The target is an archaeal CheB-CheR fusion protein of the two-component chemotaxis family, possibly just one domain of it.

Target sequence: MPQTEARKTLKDAPVMWRRINSIGAILDCNSTYAANLGYSKSEILGKTIFEHVPKEEWQDMNNSLKTWFETGKVTDRKIIFKRQDGSTFPGLLHATSLYDENKNLLGSNTVIFDLTQMTDEKIKEYEQFFKDANNRLDEIKEKEYNELDEESKSEYDGLKDMFKMLSTIDLKKI

Starting minibinder sequence: MKTADEAFEEIAKMSDEELEKLIEKLDKILNSPPDSDMSADEYSFLASLYFQAIKILEERKKQ

Folding the sequences together gives this model.
Amino acid sequence: MPQTEARKTLKDAPVMWRRINSIGAILDCNSTYAANLGYSKSEILGKTIFEHVPKEEWQDMNNSLKTWFETGKVTDRKIIFKRQDGSTFPGLLHATSLYDENKNLLGSNTVIFDLTQMTDEKIKEYEQFFKDANNRLDEIKEKEYNELDEESKSEYDGLKDMFKMLSTIDLKKI
Amino acid sequence: MKTADEAFEEIAKMSDEELEKLIEKLDKILNSPPDSDMSADEYSFLASLYFQAIKILEERKKQ
């Protein structure tokens, strides 16, 4: 099922991934996200995204949320994140939206690159990951897609667009 | 005291003038350095309320 495959791809991704609701509470994340922030997953779920941003940077994160709310996506957004140990890192944030059948915003899937860990080896790993993920989502059968409910279609469409964009972006120029 | 759903229901009942005043108040808070005792949950809630109030006014203008 495409929703299952798209979300499963993010659960195992080498890049940080989180899912939030429309008010910025974290509903899910992958092990890469939790480990990079220095938390267990249970310490992250239910928290606001602002918990992992230094207070002096909250306005910048809010501006990113404004873009997301107004346009349905965020691309190439640099945000300072704060780990449990108090250290910080610049993250490159990409977000898509989920909508219900009435087009109400339900939340987002967000991918974040830790810019302090962008070695040549990691960049190659990320590029291959998104290329493979994009190819997998491109091969969905029309019948399989049409059987998705509207929420699942909106998630699939958003993630397909994100993976396509990330599969073509030059991560070395960040 | 209130959940985000309860707060959203309350602002949906506000007049356009009340919403405009709320938006102005929240804009000042969100675009100023947060108070030293402001929690992440409080800031996040205010941001979501701000965006929802704007959305309500825009939807009313289309009617």

All structures and binding effects here are computed predictions, not experimental findings.

## Mutant 1: S44Y and Y50M

Both substitutions lie in the binder's third helix. Ser44 hydrogen-bonds to the target's Thr48 and Ile23 backbone and packs against Thr48 and Phe50, while binder Tyr50 only grazes target Lys66. Against the starting design, this pair likely loses on binding.

Tyr44 spreads over target Ile23, Gly24, Thr48 and Phe50 but makes neither hydrogen bond, and Met50 hardly reaches the target. The lost bonds are a plausible cause, though the two substitutions cannot be separated here.

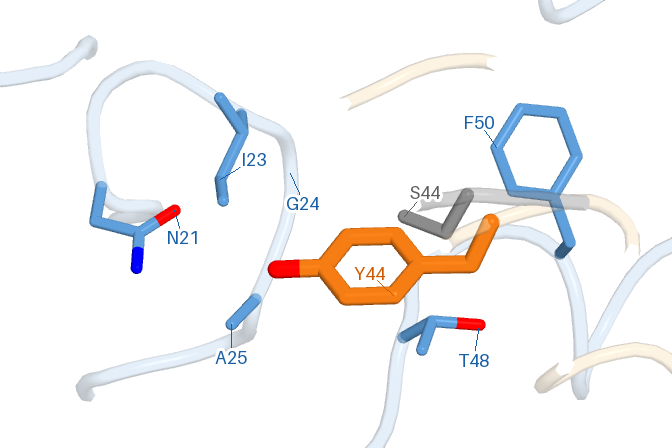
S44Y beside target Ile23, Thr48 and Phe50, with the old side chain in gray, the new one in orange and target residues in blue. The close-ups each come from a single predicted structure, whose polar contacts are dashed; a bond that most other predictions lack is treated as absent in the text.

## Mutant 2: P34Y

Pro34, in the loop before the binder's third helix, rests against target Lys55 and Trp58. In the model, P34Y appears to compromise binding.

Tyrosine contacts target Glu56 instead. Proline both stiffens a loop and fits neatly against aromatic rings, so either property may be missed.

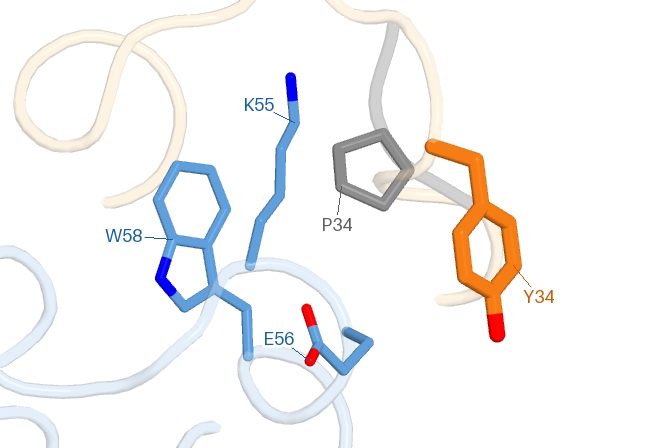
P34Y with target Lys55, Glu56 and Trp58.

## Mutant 3: P34K

Next, lysine replaces the same proline beside target Lys55 and Trp58. When introduced into this binder, P34K has little predicted effect on binding.

Lys34 also shifts to target Glu56, and binder Asp35 loses its backbone hydrogen bond to Lys55. This time, however, binder Pro33 settles against target Trp58 and binder Asn31 against Gln59, which may compensate. The starting sequence remains the working design.

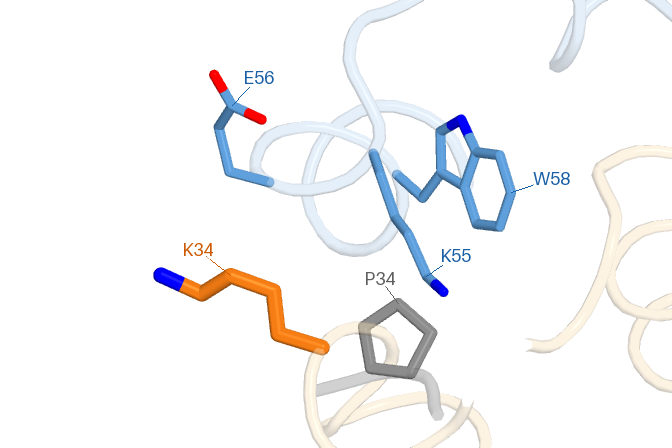
P34K with target Lys55, Glu56 and Trp58.

## Mutant 4: S44N

This mutant returns to binder Ser44, the hydrogen-bond partner of target Thr48 and the Ile23 backbone. With S44N, the binder is predicted to bind more strongly than the working design.

Asn44 keeps both bonds and the packing against target Thr48 and Phe50. The unchanged contacts leave the gain unexplained, although the longer amide may reach the same partners with better geometry. S44N joins the working design.

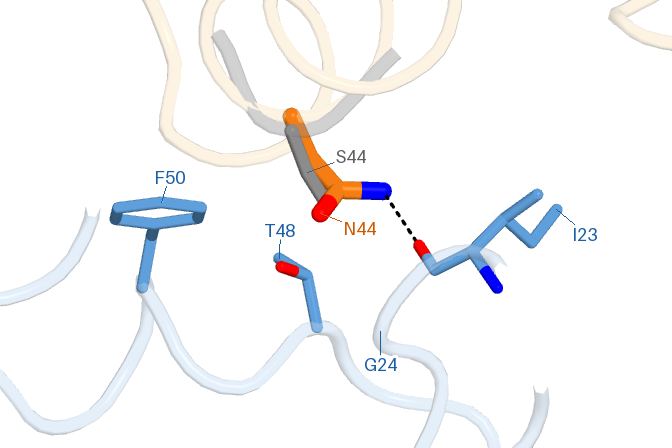
S44N with target Ile23, Gly24, Thr48 and Phe50.

## Mutant 5: D41F and N44Y

Two aromatic rings enter the third helix, replacing Asp41, which brushes target Thr48, and Asn44, which bonds to Thr48 and the Ile23 backbone. Following these substitutions, the modelled complex is far less stable.

Phe41 stays peripheral, while Tyr44 covers target Ile23, Gly24, Ala25, Thr48 and Phe50 without either hydrogen bond. Both mutants carrying Tyr44 fare poorly, suggesting that broader contact cannot replace a compact polar fit.

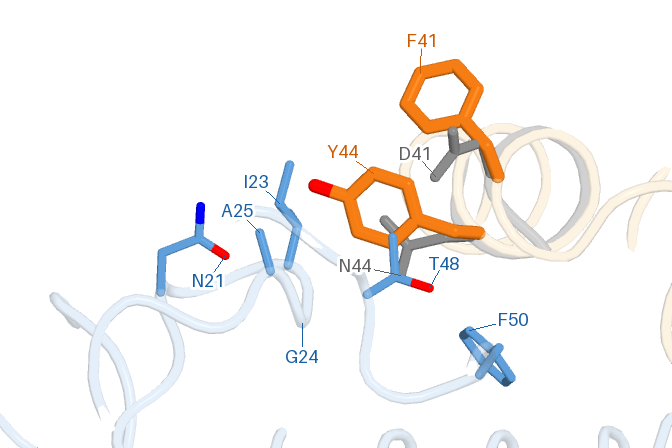
N44Y and D41F near target Ile23, Gly24, Ala25, Thr48 and Phe50.

## Mutant 6: F8M and A40V

Phe8, in the binder's first helix, leans on target Ile23. Ala40, in the third, nestles among target Phe50, Glu51 and Trp58. Against the working design, the pair likely loses heavily on binding.

Met8 makes no lasting target contact. Val40 keeps alanine's neighbours, but binder Asn44 loses its bond to the Ile23 backbone. The missing ring, crowding by the branched valine, or both could be responsible.

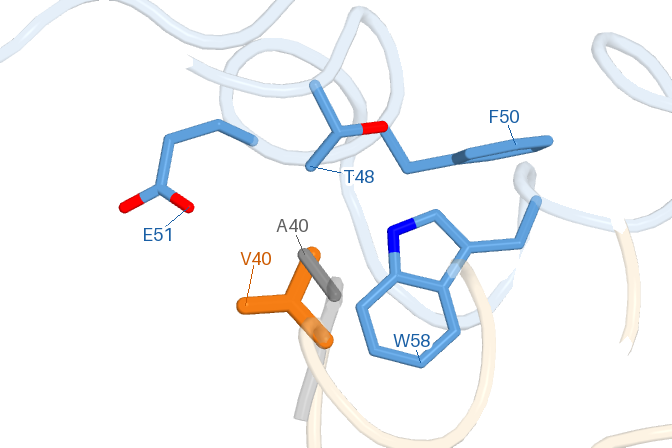
A40V among target Thr48, Phe50, Glu51 and Trp58.

## Mutant 7: D41S

Binder Asp41 lies at the rim of the interface, just within reach of target Thr48. In the prediction, D41S appears to be neutral.

Serine makes the same faint contact, so the negative charge probably contributes little. The working design keeps Asp41.

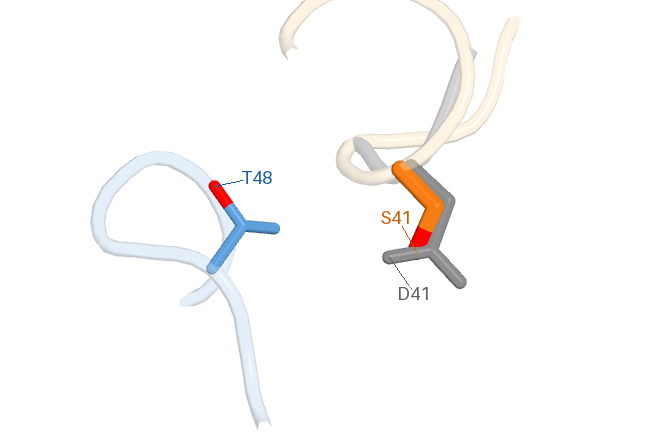
D41S beside target Thr48.

## Mutant 8: L30I

Leu30, in the binder's second helix, skims target Gln59 and Asn62. Introducing L30I is predicted to impair binding.

Ile30 touches the same residues just as lightly, so the contacts offer no explanation. Isoleucine branches closer to the backbone and may suit this helix less well.

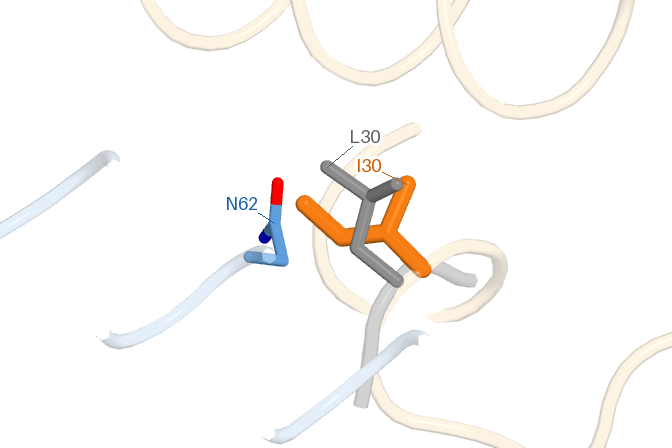
L30I beside target Asn62.

## Mutant 9: Y43K and F51Y

Both positions hold aromatic residues on the third helix. Tyr43 lies against target Phe50 and Trp58, and binder Phe51 against target Leu65, Lys66 and Phe69. This mutant is expected to bind far more weakly than the working design.

The model finds no reliable bound arrangement, so new contacts cannot be described. Putting a charged lysine against two aromatic rings is a reasonable suspect, but this pair alone cannot establish that.

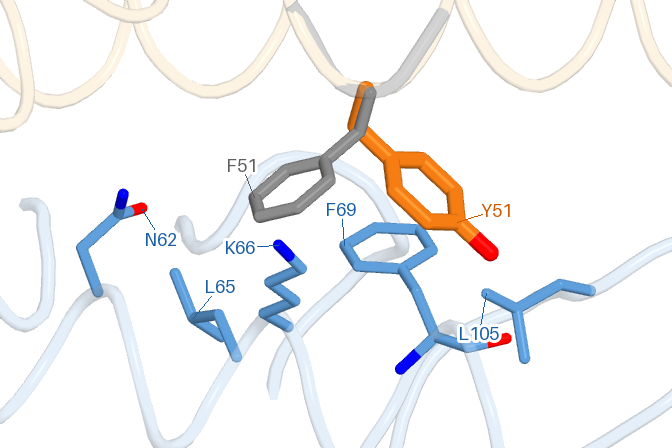
F51Y, with the mutant laid onto the earlier design's pose, near target Asn62, Leu65, Lys66 and Phe69.

## Mutant 10: S48A

Binder Ser48 sits on the third helix against target Ile23. After S48A, the computed complex is about equally stable.

Alanine preserves that contact, suggesting that a small side chain is enough with or without a hydroxyl. Serine stays in the working design.

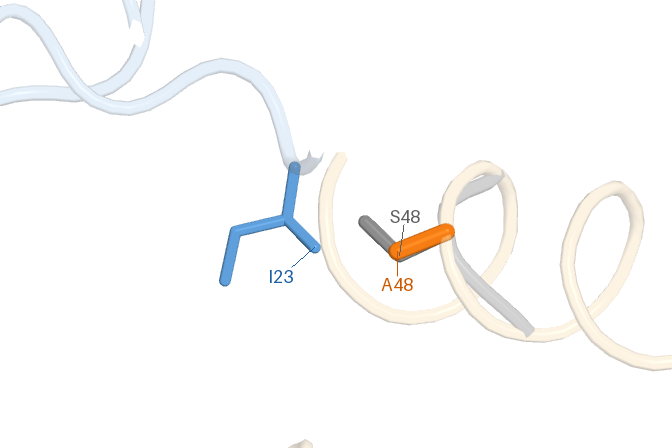
S48A beside target Ile23.

## Mutant 11: A40M

Here binder Ala40 changes alone, in its niche between target Phe50, Glu51 and Trp58. Against the working design, A40M likely loses on binding by a wide margin.

Methionine adds contact with target Thr48, and binder Asp27 gains a salt bridge to target Lys66. Yet Asn44 loses its bond to the Ile23 backbone, just as in the mutant carrying Val40. Extra bulk at position 40 probably nudges the helix out of place, at a cost the new contacts do not repay.

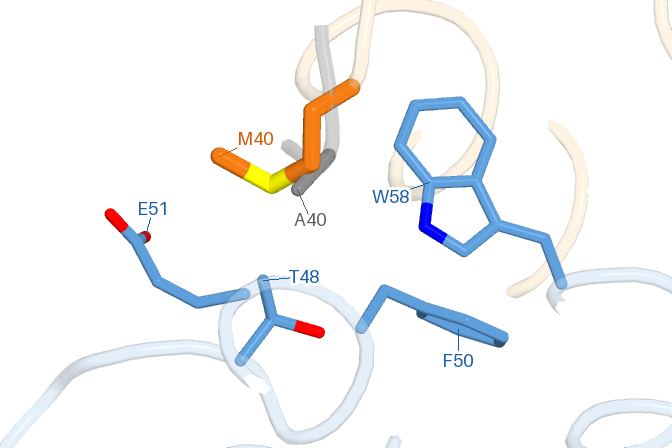
A40M among target Thr48, Phe50, Glu51 and Trp58.

## Mutant 12: D37E and F51Y

Asp37, in the binder's loop, grazes target Lys55, while Phe51 packs against target Leu65, Lys66 and Phe69. In the model, the combination appears to be neutral.

Glu37 remains marginal. Tyr51 retains the packing and adds hydrogen bonds to target Asn62 and the backbones of Asn62 and Lys66. These may only offset the cost of taking a hydroxyl out of water. Neither substitution is kept, but the tolerance of Tyr51 points to Y43K as the likelier problem in mutant 9.

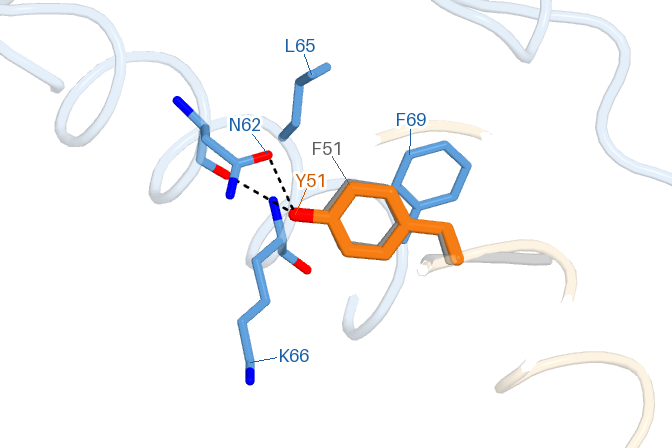
F51Y with target Asn62, Leu65, Lys66 and Phe69.

## Mutant 13: A40W

Tryptophan now replaces binder Ala40, whose methyl group meets target Phe50, Glu51 and Trp58. In this binder, A40W is predicted to impair binding severely.

The mutant cannot be placed on the target with any certainty. Together with the valine and methionine results, this suggests a space that fits little more than alanine.

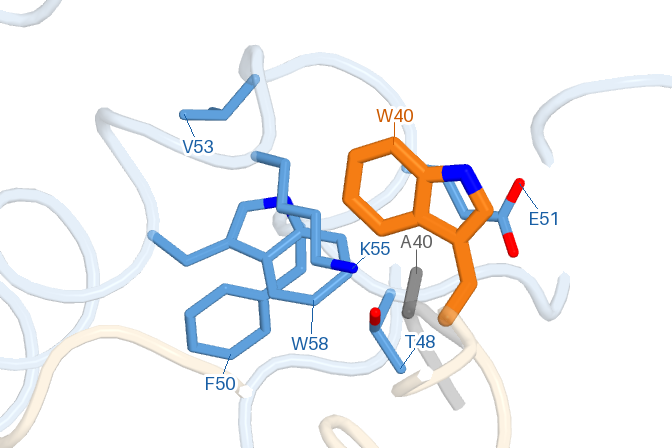
A40W with target Phe50, Glu51, Lys55 and Trp58.

## Mutant 14: S36G and M38L

Ser36 and Met38, in the binder's loop, both make backbone hydrogen bonds with target Lys55. The double mutant is predicted to bind much more weakly than the working design.

Both bonds survive, and binder Ala40 loses contact with target Glu51, a small change for so large a drop. Glycine may loosen the loop, or leucine may fit it poorly, but neither is tested alone.

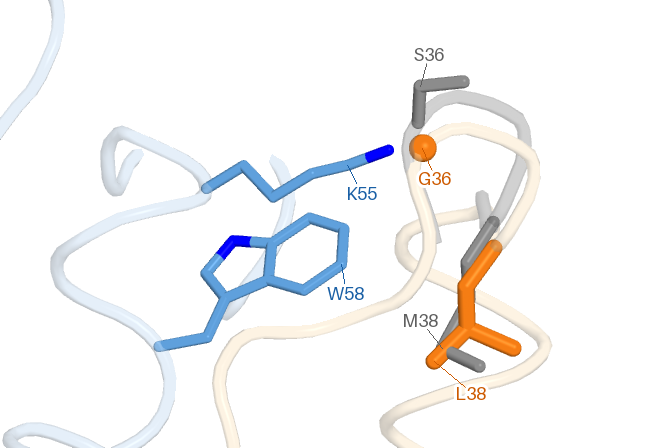
S36G and M38L near target Lys55 and Trp58.

## Mutant 15: Y43L

Binder Tyr43 presses its ring against target Phe50 and Trp58. Following Y43L, the predicted complex is far less stable.

As with the mutant carrying Lys43, no convincing binding mode emerges. Hydrophobic character alone therefore seems insufficient, and the target's rings probably need tyrosine's reach and flat face.

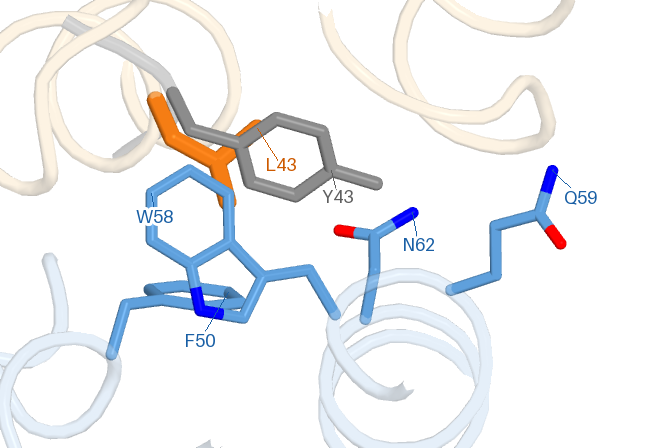
Y43L with target Phe50, Trp58, Gln59 and Asn62.

## Mutant 16: S39D and D41I

Ser39, at the end of the binder's loop, lightly touches target Trp58, and Asp41 brushes target Thr48. Against the working design, this pair likely loses on binding.

Both new residues remain peripheral, with Ile41 also skimming target Glu51, so the contacts explain little. The cost may lie in how the third helix begins, or in leaving a hydrophobic side chain exposed.

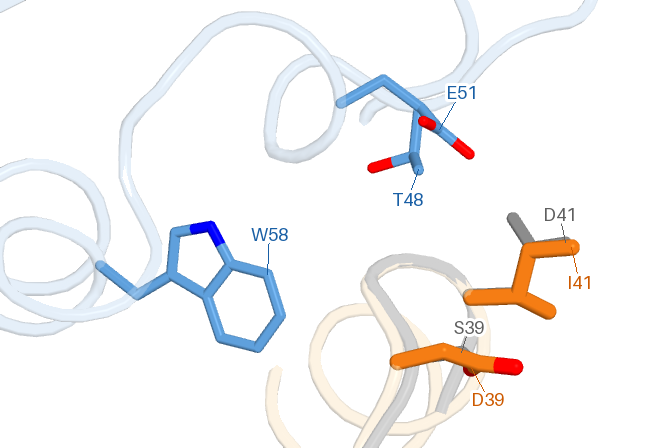
S39D and D41I near target Thr48, Glu51 and Trp58.

## Mutant 17: F51I

Binder Phe51 spans target Leu65, Lys66 and Phe69. In the prediction, F51I appears to weaken binding.

Isoleucine holds on to Leu65 and Phe69 but no longer packs against Lys66. A new hydrogen bond from binder Tyr50 to that lysine does not seem to compensate. Since tyrosine is tolerated at position 51, an aromatic ring probably covers this patch best.

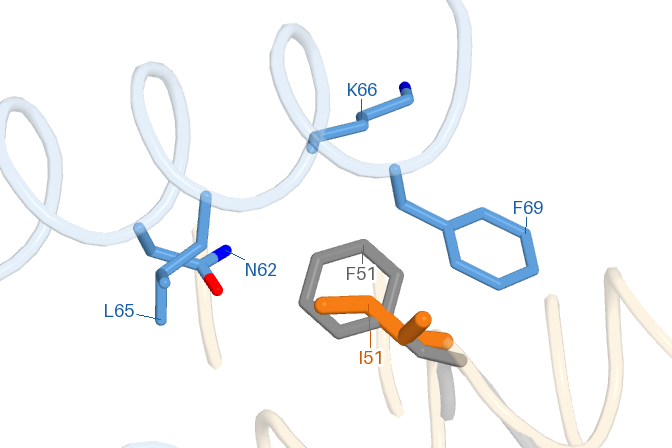
F51I with target Asn62, Leu65, Lys66 and Phe69.

## Mutant 18: A4I and A47S

Ala4, in the binder's first helix, scarcely reaches target Ile23, and Ala47, in the third, grazes target Asn62. Introduced together, the substitutions are predicted to improve binding.

Ser47 now hydrogen-bonds to Asn62, and binder Met38 packs against target Trp58, while Ile4 stays marginal. A small hydroxyl finding a polar partner is an appealing explanation, though a contribution from Ile4 cannot be excluded. Both substitutions enter the working design.

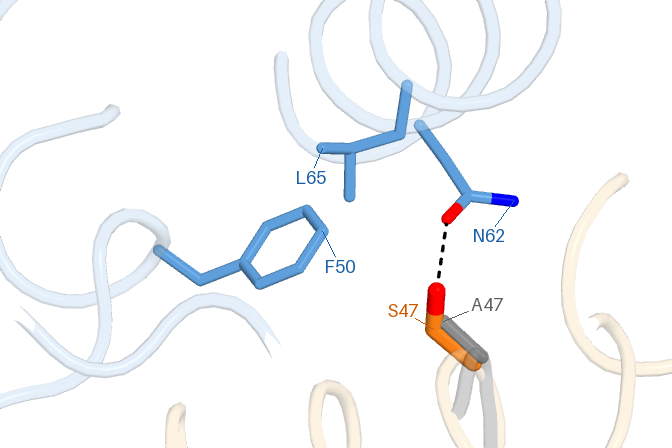
A47S with target Phe50, Asn62 and Leu65.

## Mutant 19: S36D

Binder Ser36 links the loop to target Lys55 through a backbone hydrogen bond. With S36D, the binder is expected to bind about as strongly as the working design.

Aspartate keeps that bond and gains no salt bridge to the lysine, consistent with a contact that relies on the main chain. Ser36 is retained.

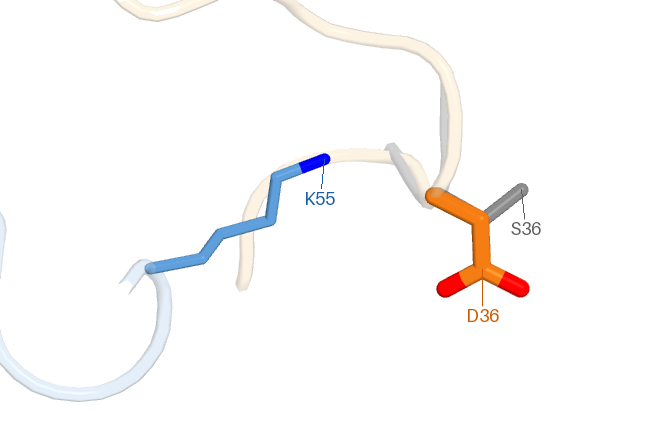
S36D beside target Lys55.

## The resulting design and the target's preferences

The best design carries A4I, S44N and A47S, and is predicted to bind far better than the starting minibinder.

Final sequence: MKTIDEAFEEIAKMSDEELEKLIEKLDKILNSPPDSDMSADEYNFLSSLYFQAIKILEERKKQ

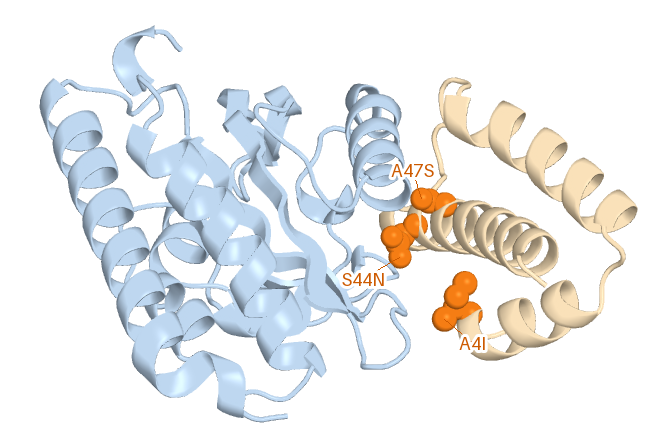
The whole final complex, with the target in pale blue, the binder in pale orange and the side chains that differ from the start as orange spheres.

The predictions favor a binder whose third helix combines aromatic anchors with small, closely fitted residues. Tyr43 covers target Phe50 and Trp58, while phenylalanine or tyrosine at position 51 covers Leu65, Lys66 and Phe69. Position 40 does best as alanine, and position 48 accepts serine or alanine. Compact polar groups complete this face: asparagine at 44 for target Thr48 and the Ile23 backbone, and serine at 47, tested only alongside Ile4, for target Asn62.

Outside that helix, the favored design keeps Phe8 against target Ile23 and a loop whose backbone engages target Lys55, with Pro34 and Met38 against Trp58. The predictions argue against added bulk at binder position 40, tyrosine at 44, removal of the ring at 43 or 51, and the loop pair S36G and M38L. Overall, they favor preserving the close fit and its hydrogen bonds over adding contact with larger side chains.